The binder, a nanobody, covers a helical surface of the bacterial flagellar protein FlgN, where a patch of hydrophobic side chains lies among lysines, arginines and other polar residues.

Target sequence: MQSTIDKAALNRLTHILTQEVSLCKKLFKLTTSAPPILASDNAEKITSLLGVLDTQATELKALSMTRMALMLEFARLLGIPVISSSGTAHLKLRKLADVVSEPFSTSFRNFSSELNQLARLIQSAQSDNAYIIHRARDYINATLRLLVSAQNSFGYSGELNQKNSVQLHTLA

Starting binder sequence: QVQLQESGGGLVQAGGSLRLSCAASGSISSFNGLGWYRQAPGKQREFVAISISGDLFYAGSVKGRFTISRDNAKNTVYLQMNSLEPEDTAVYYCNVWRGDDQYWGQGTQVTVSA

Predicted structure:
Amino acid sequence: MQSTIDKAALNRLTHILTQEVSLCKKLFKLTTSAPPILASDNAEKITSLLGVLDTQATELKALSMTRMALMLEFARLLGIPVISSSGTAHLKLRKLADVVSEPFSTSFRNFSSELNQLARLIQSAQSDNAYIIHRARDYINATLRLLVSAQNSFGYSGELNQKNSVQLHTLA
Amino acid sequence: QVQLQESGGGLVQAGGSLRLSCAASGSISSFNGLGWYRQAPGKQREFVAISISGDLFYAGSVKGRFTISRDNAKNTVYLQMNSLEPEDTAVYYCNVWRGDDQYWGQGTQVTVSA
Repeated sequence: MQSTIDKAALNRLTHILTQEVSLCKKLFKLTTSAPPILASDNAEKITSLLGVLDTQATELKALSMTRMALMLEFARLLGIPVISSSGTAHLKLRKLADVVSEPFSTSFRNFSSELNQLARLIQSAQSDNAYIIHRARDYINATLRLLVSAQNSFGYSGELNQKNSVQLHTLA
Repeated sequence: QVQLQESGGGLVQAGGSLRLSCAASGSISSFNGLGWYRQAPGKQREFVAISISGDLFYAGSVKGRFTISRDNAKNTVYLQMNSLEPEDTAVYYCNVWRGDDQYWGQGTQVTVSA
């Protein structure tokens, strides 16, 4: 009796996993829709998109931490050893699925597969987005170097100080 | 053990349409995920259209032109491909999964000429 997790506790984990999958799907859809915006010249849209991506990733991390805490509590109750690699206890959902009854065993395996699939897909899409962002950053840095170089050339050629002062203000 | 067989590929002119089919040797109604992936020469395999627990996702490059669907009675997954472009040229793979079980077809070639 006490060696098994009650149904209500297993349903709580199922609810958290459902929310986690839903959030991963939202993040995946947003991440795959990002390239046209990231490739545009619209800095306001780019900044807004990156803010939403960061907010959703942060929310997903918090939900994953809540799930892990609950899974580790279940591991303690069931006597399942947990593996620590750096002082942090860790348990894979598949390991928990091996020791719970149906329908939770099958459900947790399905959640594990879905989360792993979504994580790989999100990582791939984020890699593509990071490449676009890096290219844009390189362009901006090159442009700034040209502007700084132009200011130095003007400031020491004997031209009017007022012209150089206006140039500095307009670059600001 | 589920086996998948893609069909419907071939050579098509730009602007044309193709419908890819993926016939499964067993029931597909219990699978959590169904998808189409593609691999162009010299590129990594990329997702095209995926159904994950009933929700549909499309790569940005195909959204609005491609539609994934299924017919559970025929155990078949479809990819309707409209307004085809030369950049859609690739080998297209069908994929289904349930829990830890994942199955892939051998692929079908789609070639879009200018």

Every structure and outcome here comes from computational prediction, and none is measured. Numbering runs sequentially along each chain and follows no antibody scheme. Target residues are identified as such, and all others belong to the binder.

The starting design, which is the first running best, uses its three binding loops (CDR1, CDR2 and CDR3) along with framework residue Phe47, which rests against target Phe28, Thr32 and Leu121.

## Candidate 1: positions 97 and 102

Histidine in place of Trp97 and glutamate in place of Gln102, both in CDR3, vs. the running best: stronger predicted binding. The smaller histidine keeps the tryptophan's contact with target Gln117. Gln102 only grazes target Arg120, whereas Glu102 forms a salt bridge with it, and Asn32 gains hydrogen bonds to target Asn110. The added polar pairing may explain the gain, though neither substitution is tested alone. Both carry forward.

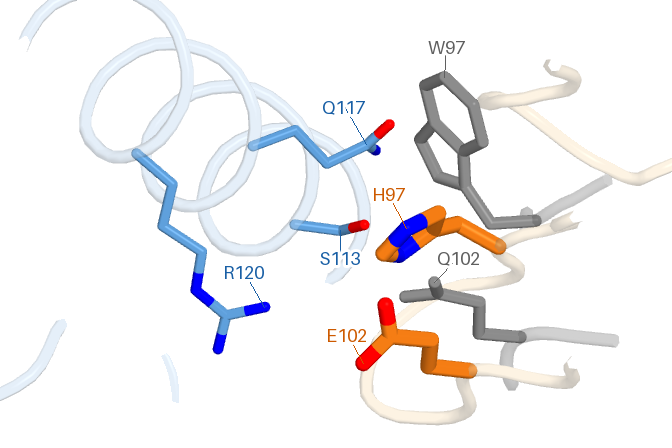
Histidine in place of Trp97 and glutamate in place of Gln102 near target Ser113, Gln117 and Arg120, with old side chains gray, new ones orange and target residues blue. These views use one predicted model apiece and draw its polar contacts as dashes; a bond that most other predictions lack is treated as absent in the text.

## Candidate 2: positions 32 and 99

When introduced into this binder, leucine in place of Asn32 and asparagine in place of Gly99 are predicted to impair binding severely. In CDR1, Leu32 still touches target Asn110, but its hydrocarbon side chain cannot reproduce the asparagine's hydrogen bonds. In CDR3, Asn99 keeps the backbone bond to target Ser113 and meets target Arg94, against which Asp100 stops packing. Either change could be costly, and neither is kept.

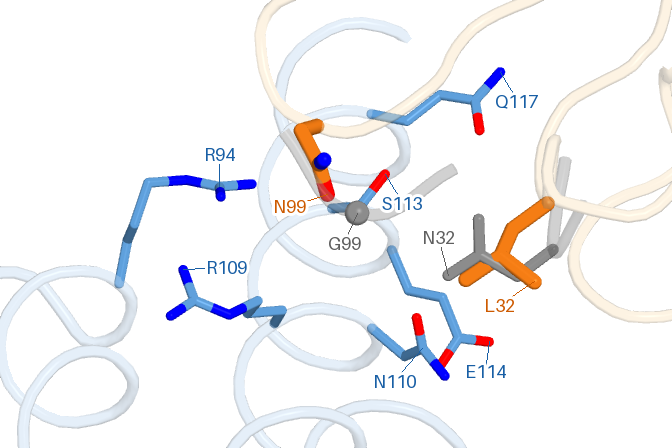
Leucine in place of Asn32 and asparagine in place of Gly99 near target Arg94, Asn110 and Ser113.

## Candidate 3: positions 52 and 53

With alanine in place of both Ile52 and Ser53, the modelled complex is far less stable. In the running best, these CDR2 residues hydrogen-bond to target Lys25 and Glu114 respectively, and Ile52 lies against target Glu114 and Leu118. Alanines remove both bulk and a hydroxyl, but the candidate cannot be placed reliably on the target, so its contacts are unknown. It is dropped.

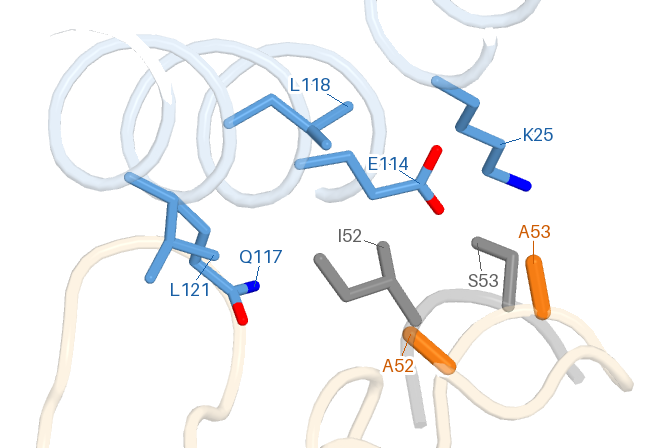
Alanine in place of Ile52 and Ser53, laid onto the earlier pose near target Lys25, Glu114 and Leu118.

## Candidate 4: positions 52 and 99

The sequence containing valine in place of Ile52 and alanine in place of Gly99 is predicted to bind far more loosely. Valine, one carbon smaller, still reaches target Leu118 but loses target Glu114 and the backbone bond to target Lys25. Ala99 keeps its bond to target Ser113, while Asn32 loses one to target Asn110. The contacts suggest an underfilled position 52, without isolating it. Neither substitution stays.

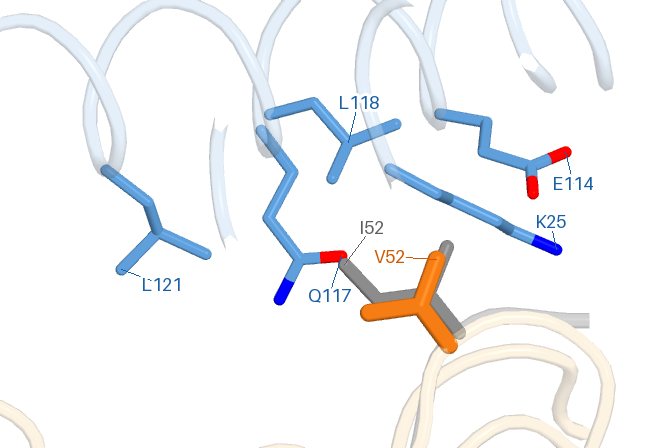
Valine in place of Ile52 near target Lys25, Glu114 and Leu118.

## Candidate 5: position 57

The binder with methionine in place of Phe57 is expected to underperform the running best. Both side chains reach from CDR2 to target Lys25, Phe28 and Lys29. Elsewhere, Asn32 shifts its hydrogen bonding from target Asn110 to target Glu114, and His97 gains a bond to target Gln117. Flexible methionine may seat the binder less firmly than the ring does, and it is not retained.

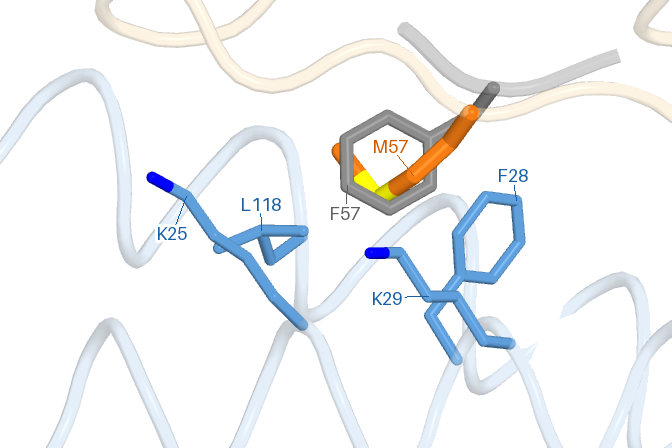
Methionine in place of Phe57 near target Lys25, Phe28 and Lys29.

## Candidate 6: positions 57 and 97

Tryptophan in place of Phe57 and leucine in place of His97 vs. the running best: far weaker predicted binding. No dependable arrangement of the complex emerges. The larger ring might crowd target Phe28 and the nearby lysines, while leucine offers no polar group to target Gln117. The two effects cannot be separated, and the pair is discarded.

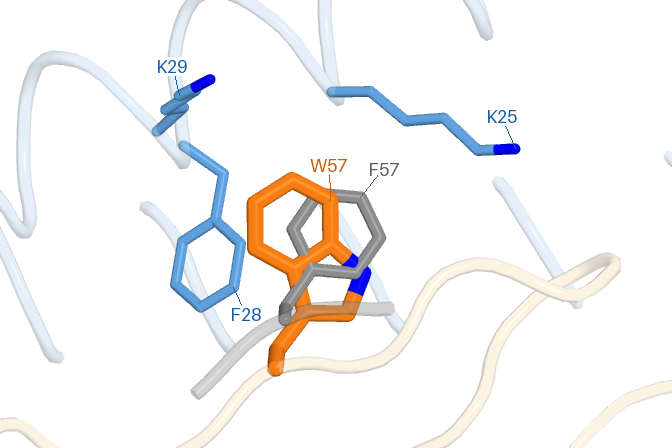
Tryptophan in place of Phe57 near target Lys25, Phe28 and Lys29.

## Candidate 7: positions 52 and 99

Introducing asparagine in place of Ile52 and proline in place of Gly99 greatly impairs computed binding. The binder's position becomes uncertain, leaving only chemistry as a guide. Asparagine puts a polar amide where isoleucine meets target Leu118, and proline restricts a backbone that otherwise bonds to target Ser113. The running best stands.

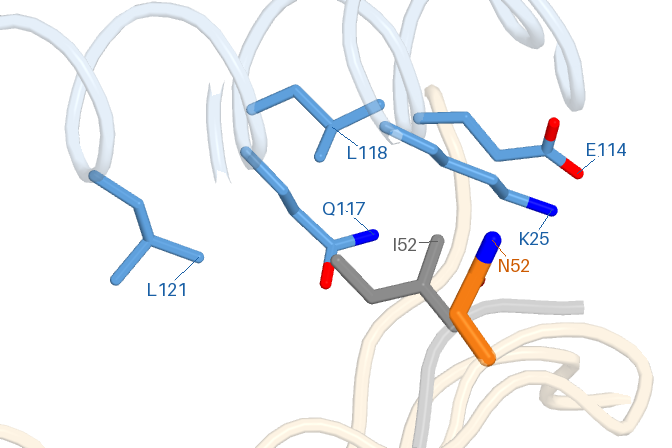
Asparagine in place of Ile52, laid onto the earlier pose near target Glu114 and Leu118.

## Candidate 8: positions 32 and 100

With serine in place of Asn32 and leucine in place of Asp100, the complex is predicted to be less stable. Ser32 bonds to target Ser113 instead of target Asn110. In CDR3, Leu100 keeps contact with target Arg94 and adds target Ser112 and Ser113, while Ile50 reaches target Phe28. The extra contact apparently fails to repay the lost bonds and negative charge, so both substitutions are set aside.

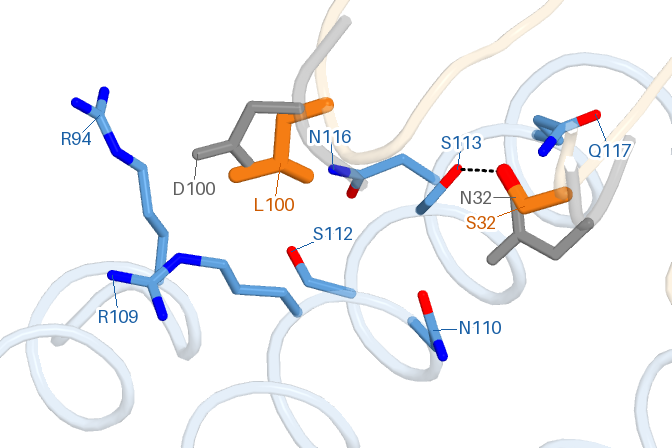
Serine in place of Asn32 and leucine in place of Asp100 near target Arg94, Asn110 and Ser113.

## Candidate 9: positions 50 and 55

The sequence containing leucine in place of Ile50 and tryptophan in place of Asp55, both in CDR2, is expected to bind much more loosely. In the running best, Ile50 touches target Leu121 and Asp55 forms a salt bridge with target Lys25. A bulky, neutral tryptophan cannot supply that charge pair, a plausible cause, although there is no trustworthy structure to check. Neither change carries forward.

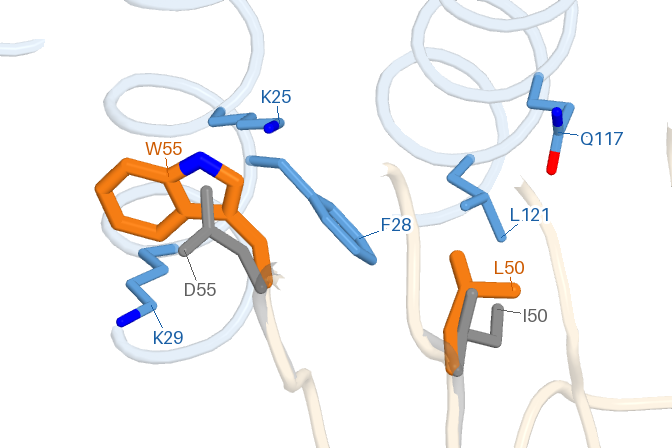
Leucine in place of Ile50 and tryptophan in place of Asp55, laid onto the earlier pose near target Lys25 and Leu121.

## Candidate 10: position 57

The binder with leucine in place of Phe57 is predicted to outbind the running best. Leucine stays against target Phe28 and Lys29 but releases target Lys25, which gains a bond to the backbone of Ser53. Ile52 and His97 add interactions with target Gln117, while Asn32 loses a bond to target Asn110 and Ile50 eases off target Leu121. A compact hydrophobic side chain, less flexible than methionine, may let CDR2 settle better. Leu57 joins the running best.

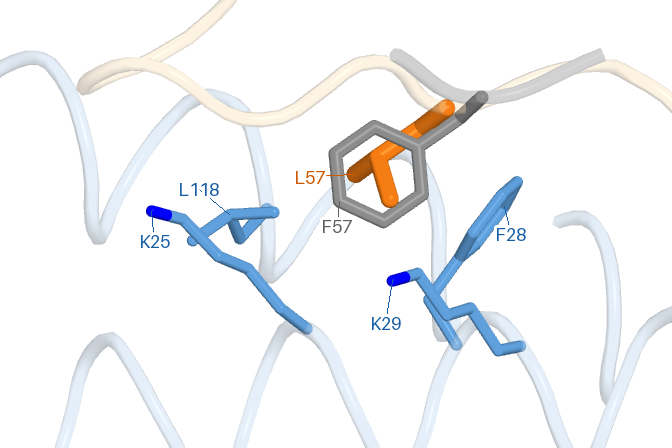
Leucine in place of Phe57 near target Lys25, Phe28 and Lys29.

## Candidate 11: positions 52 and 102

Arginine in place of Ile52 and glutamine in place of Glu102 vs. the running best: much weaker computed binding. By now Glu102 has no steady partner, whereas Ile52 nestles among target Glu114, Gln117 and Leu118. This casts suspicion on the long, charged arginine, but the modelled complex is too uncertain to confirm it. Both are dropped.

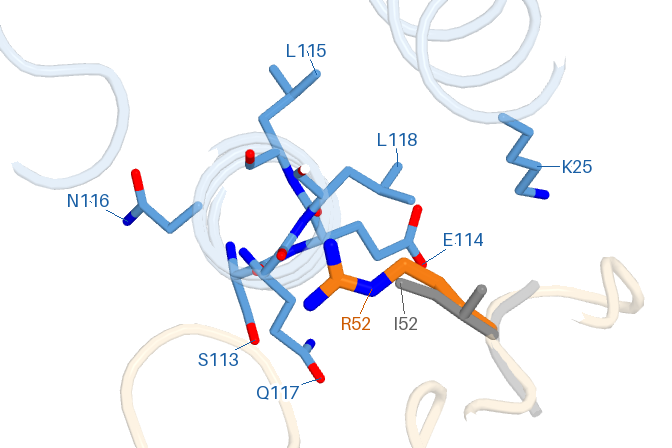
Arginine in place of Ile52, laid onto the earlier pose near target Glu114, Gln117 and Leu118.

## Candidate 12: positions 57 and 97

When introduced together, phenylalanine in place of Leu57 and tyrosine in place of His97 sharply impair predicted binding. Phe57 regains target Lys25, and Tyr97 touches target Gln117 without histidine's hydrogen bond. Ile50 and Ile52 meet target Phe28, while Asn32 leaves target Asn110 and Phe47 trades target Leu121 for target Thr32. The larger rings may shift the whole binder, and undoing the favorable leucine probably contributes. Leu57 and His97 remain.

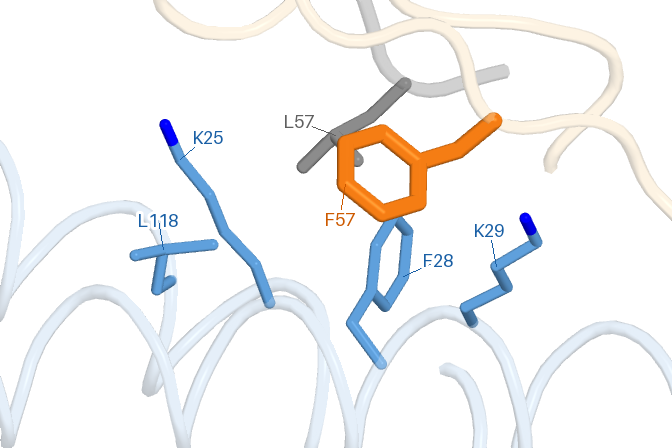
Phenylalanine in place of Leu57 near target Lys25, Phe28 and Lys29.

## Candidate 13: positions 53 and 56

With proline in place of Ser53 and glutamine in place of Leu56, the computed complex is much less stable. Leu56 only brushes target Lys29, but Ser53 bonds to target Glu114 and, through its backbone, to target Lys25. Proline lacks the hydroxyl and could distort CDR2, though no well-defined binding geometry is available to show this. The pair is not kept.

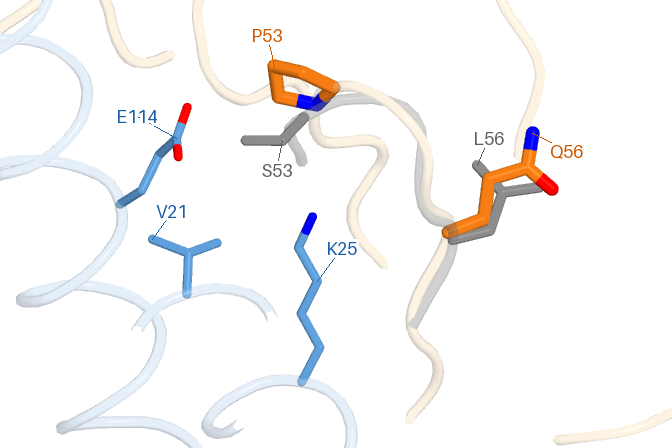
Proline in place of Ser53 and glutamine in place of Leu56, laid onto the earlier pose near target Val21, Lys25 and Glu114.

## Candidate 14: position 100

The sequence containing valine in place of Asp100 is predicted to hold the target far more loosely. Valine still touches target Arg94, but the aspartate's salt bridges with target Arg94 and Arg109 disappear. So do the backbone bonds from Ile52 to target Lys25 and from Gly99 to target Asn110. This single substitution suggests that the arginines favor a negative partner. Asp100 stays.

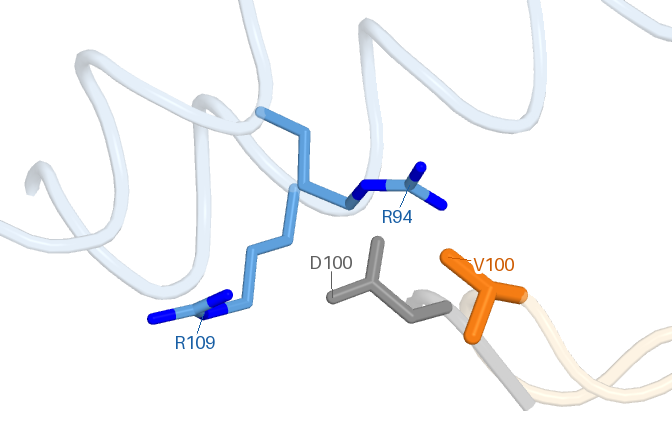
Valine in place of Asp100 near target Arg94 and Arg109.

## Candidate 15: position 57

The binder with isoleucine in place of Leu57 is expected to fall far short of the running best. Both isomers touch target Phe28 and Lys29, so the local contacts do not explain the gap. Farther away, Asn32 loses target Asn110 and Phe47 moves from target Leu121 to target Thr32, as in candidate 12. Branching closer to the backbone may tilt the binder. Leucine is retained.

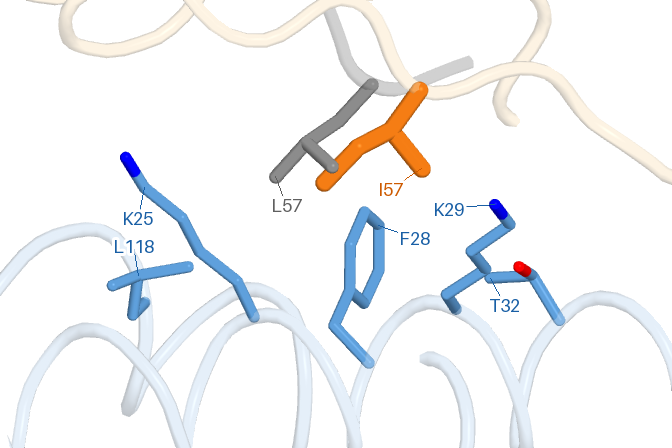
Isoleucine in place of Leu57 near target Phe28, Lys29 and Thr32.

## Candidate 16: positions 33 and 50

Serine in place of Gly33 and leucine in place of Ile50 vs. the running best: stronger modelled binding. In CDR1, Ser33 hydrogen-bonds to target Gln117, which glycine hardly reaches. Leu50, like isoleucine, only skims target Gln117 and Leu121. Asp55 gains a salt bridge with target Lys29, while Ile52 gives up target Lys25 and Gln117, and His97 its bond to the latter. Serine's new bond is a plausible but unisolated cause. Both substitutions carry forward.

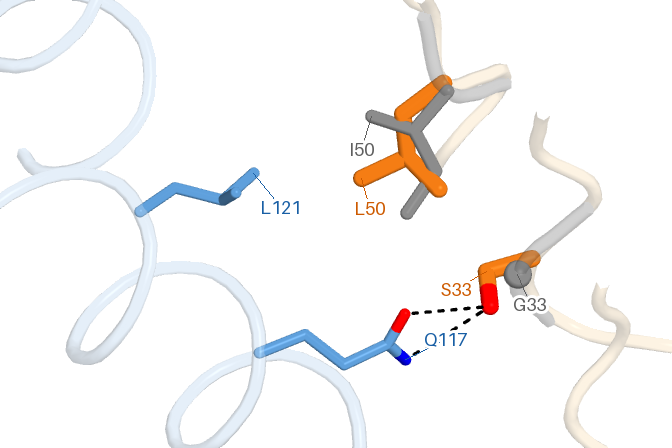
Serine in place of Gly33 and leucine in place of Ile50 near target Gln117 and Leu121.

## Candidate 17: positions 50 and 97

When introduced into this binder, isoleucine in place of Leu50 and tyrosine in place of His97 have essentially no effect on predicted binding. Position 50 remains peripheral. Tyr97 stays against target Gln117 and exchanges histidine's bond to target Ser113 for one to target Arg120. Ile52 regains target Gln117, but Asn32 loses its bond to target Asn110 and Asp100 its bridge to target Arg109. Gains and losses seem to cancel, and the running best is unchanged.

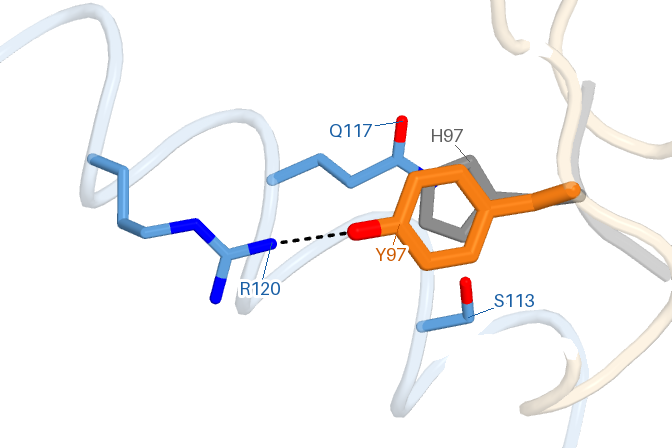
Tyrosine in place of His97 near target Ser113, Gln117 and Arg120.

## Candidate 18: position 99

With leucine in place of Gly99, the modelled complex is about equally stable. Leucine spreads over target Thr106, Arg109 and Asn110, and the backbone bond moves from target Asn110 to target Ser113. Asn32 and His97 also rearrange their hydrogen bonds. There appears to be room for a side chain here but no net reward, so Gly99 stays.

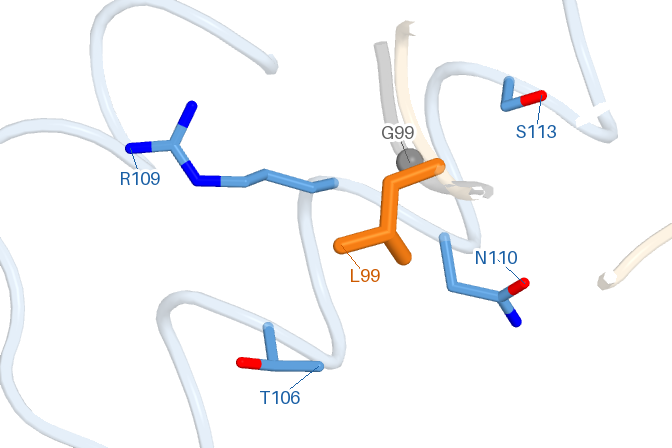
Leucine in place of Gly99 near target Thr106, Arg109, Asn110 and Ser113.

## The final design and what the target wants

The overall best is candidate 16, predicted to bind far better than the start, with a confidently modelled interface. It carries Ser33, Leu50, Leu57, His97 and Glu102.

Final binder sequence: QVQLQESGGGLVQAGGSLRLSCAASGSISSFNSLGWYRQAPGKQREFVALSISGDLLYAGSVKGRFTISRDNAKNTVYLQMNSLEPEDTAVYYCNVHRGDDEYWGQGTQVTVSA

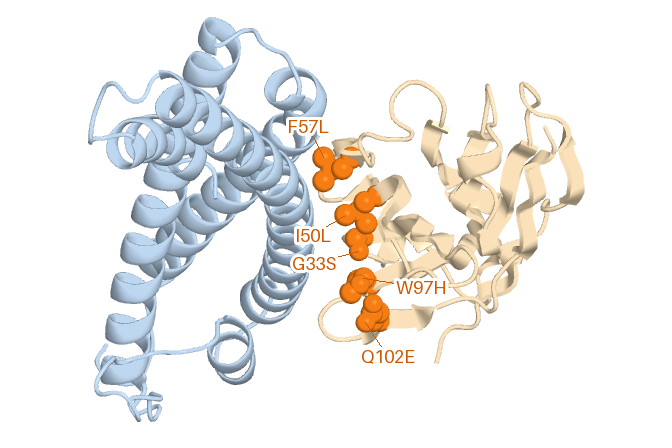
The whole final complex, with the target pale blue, the binder pale orange and side chains that differ from the start as orange spheres.

The predictions favor a closely fitted hydrophobic center: Phe47 against target Phe28 and Leu121, Ile52 against target Glu114 and Leu118, and Leu57 against target Phe28 and its neighboring lysines. Shape matters at 57, where leucine beats phenylalanine, methionine trails phenylalanine, and isoleucine falls far below leucine. Every candidate replacing Ile52 fares much worse, though each also carries a second substitution.

Around that center, they favor acidic side chains facing basic ones, with Asp55 at target Lys25 and Lys29 and Asp100 at target Arg94 and Arg109. Modestly sized polar residues supply the hydrogen bonds: Asn32 to target Asn110, Ser33 to target Gln117, His97 to target Ser113, and the Ser53 backbone to target Lys25. Positions 50, 97 and 99 allow some variation, depending on the surrounding sequence, and Glu102 has no lasting contact.

The clearest things to avoid are isoleucine or methionine at 57 and a hydrophobic replacement for Asp100. Paired substitutions also argue, less directly, against replacing Asn32 or Ile52, proline at 53 or 99, and tryptophan at 55 or 57.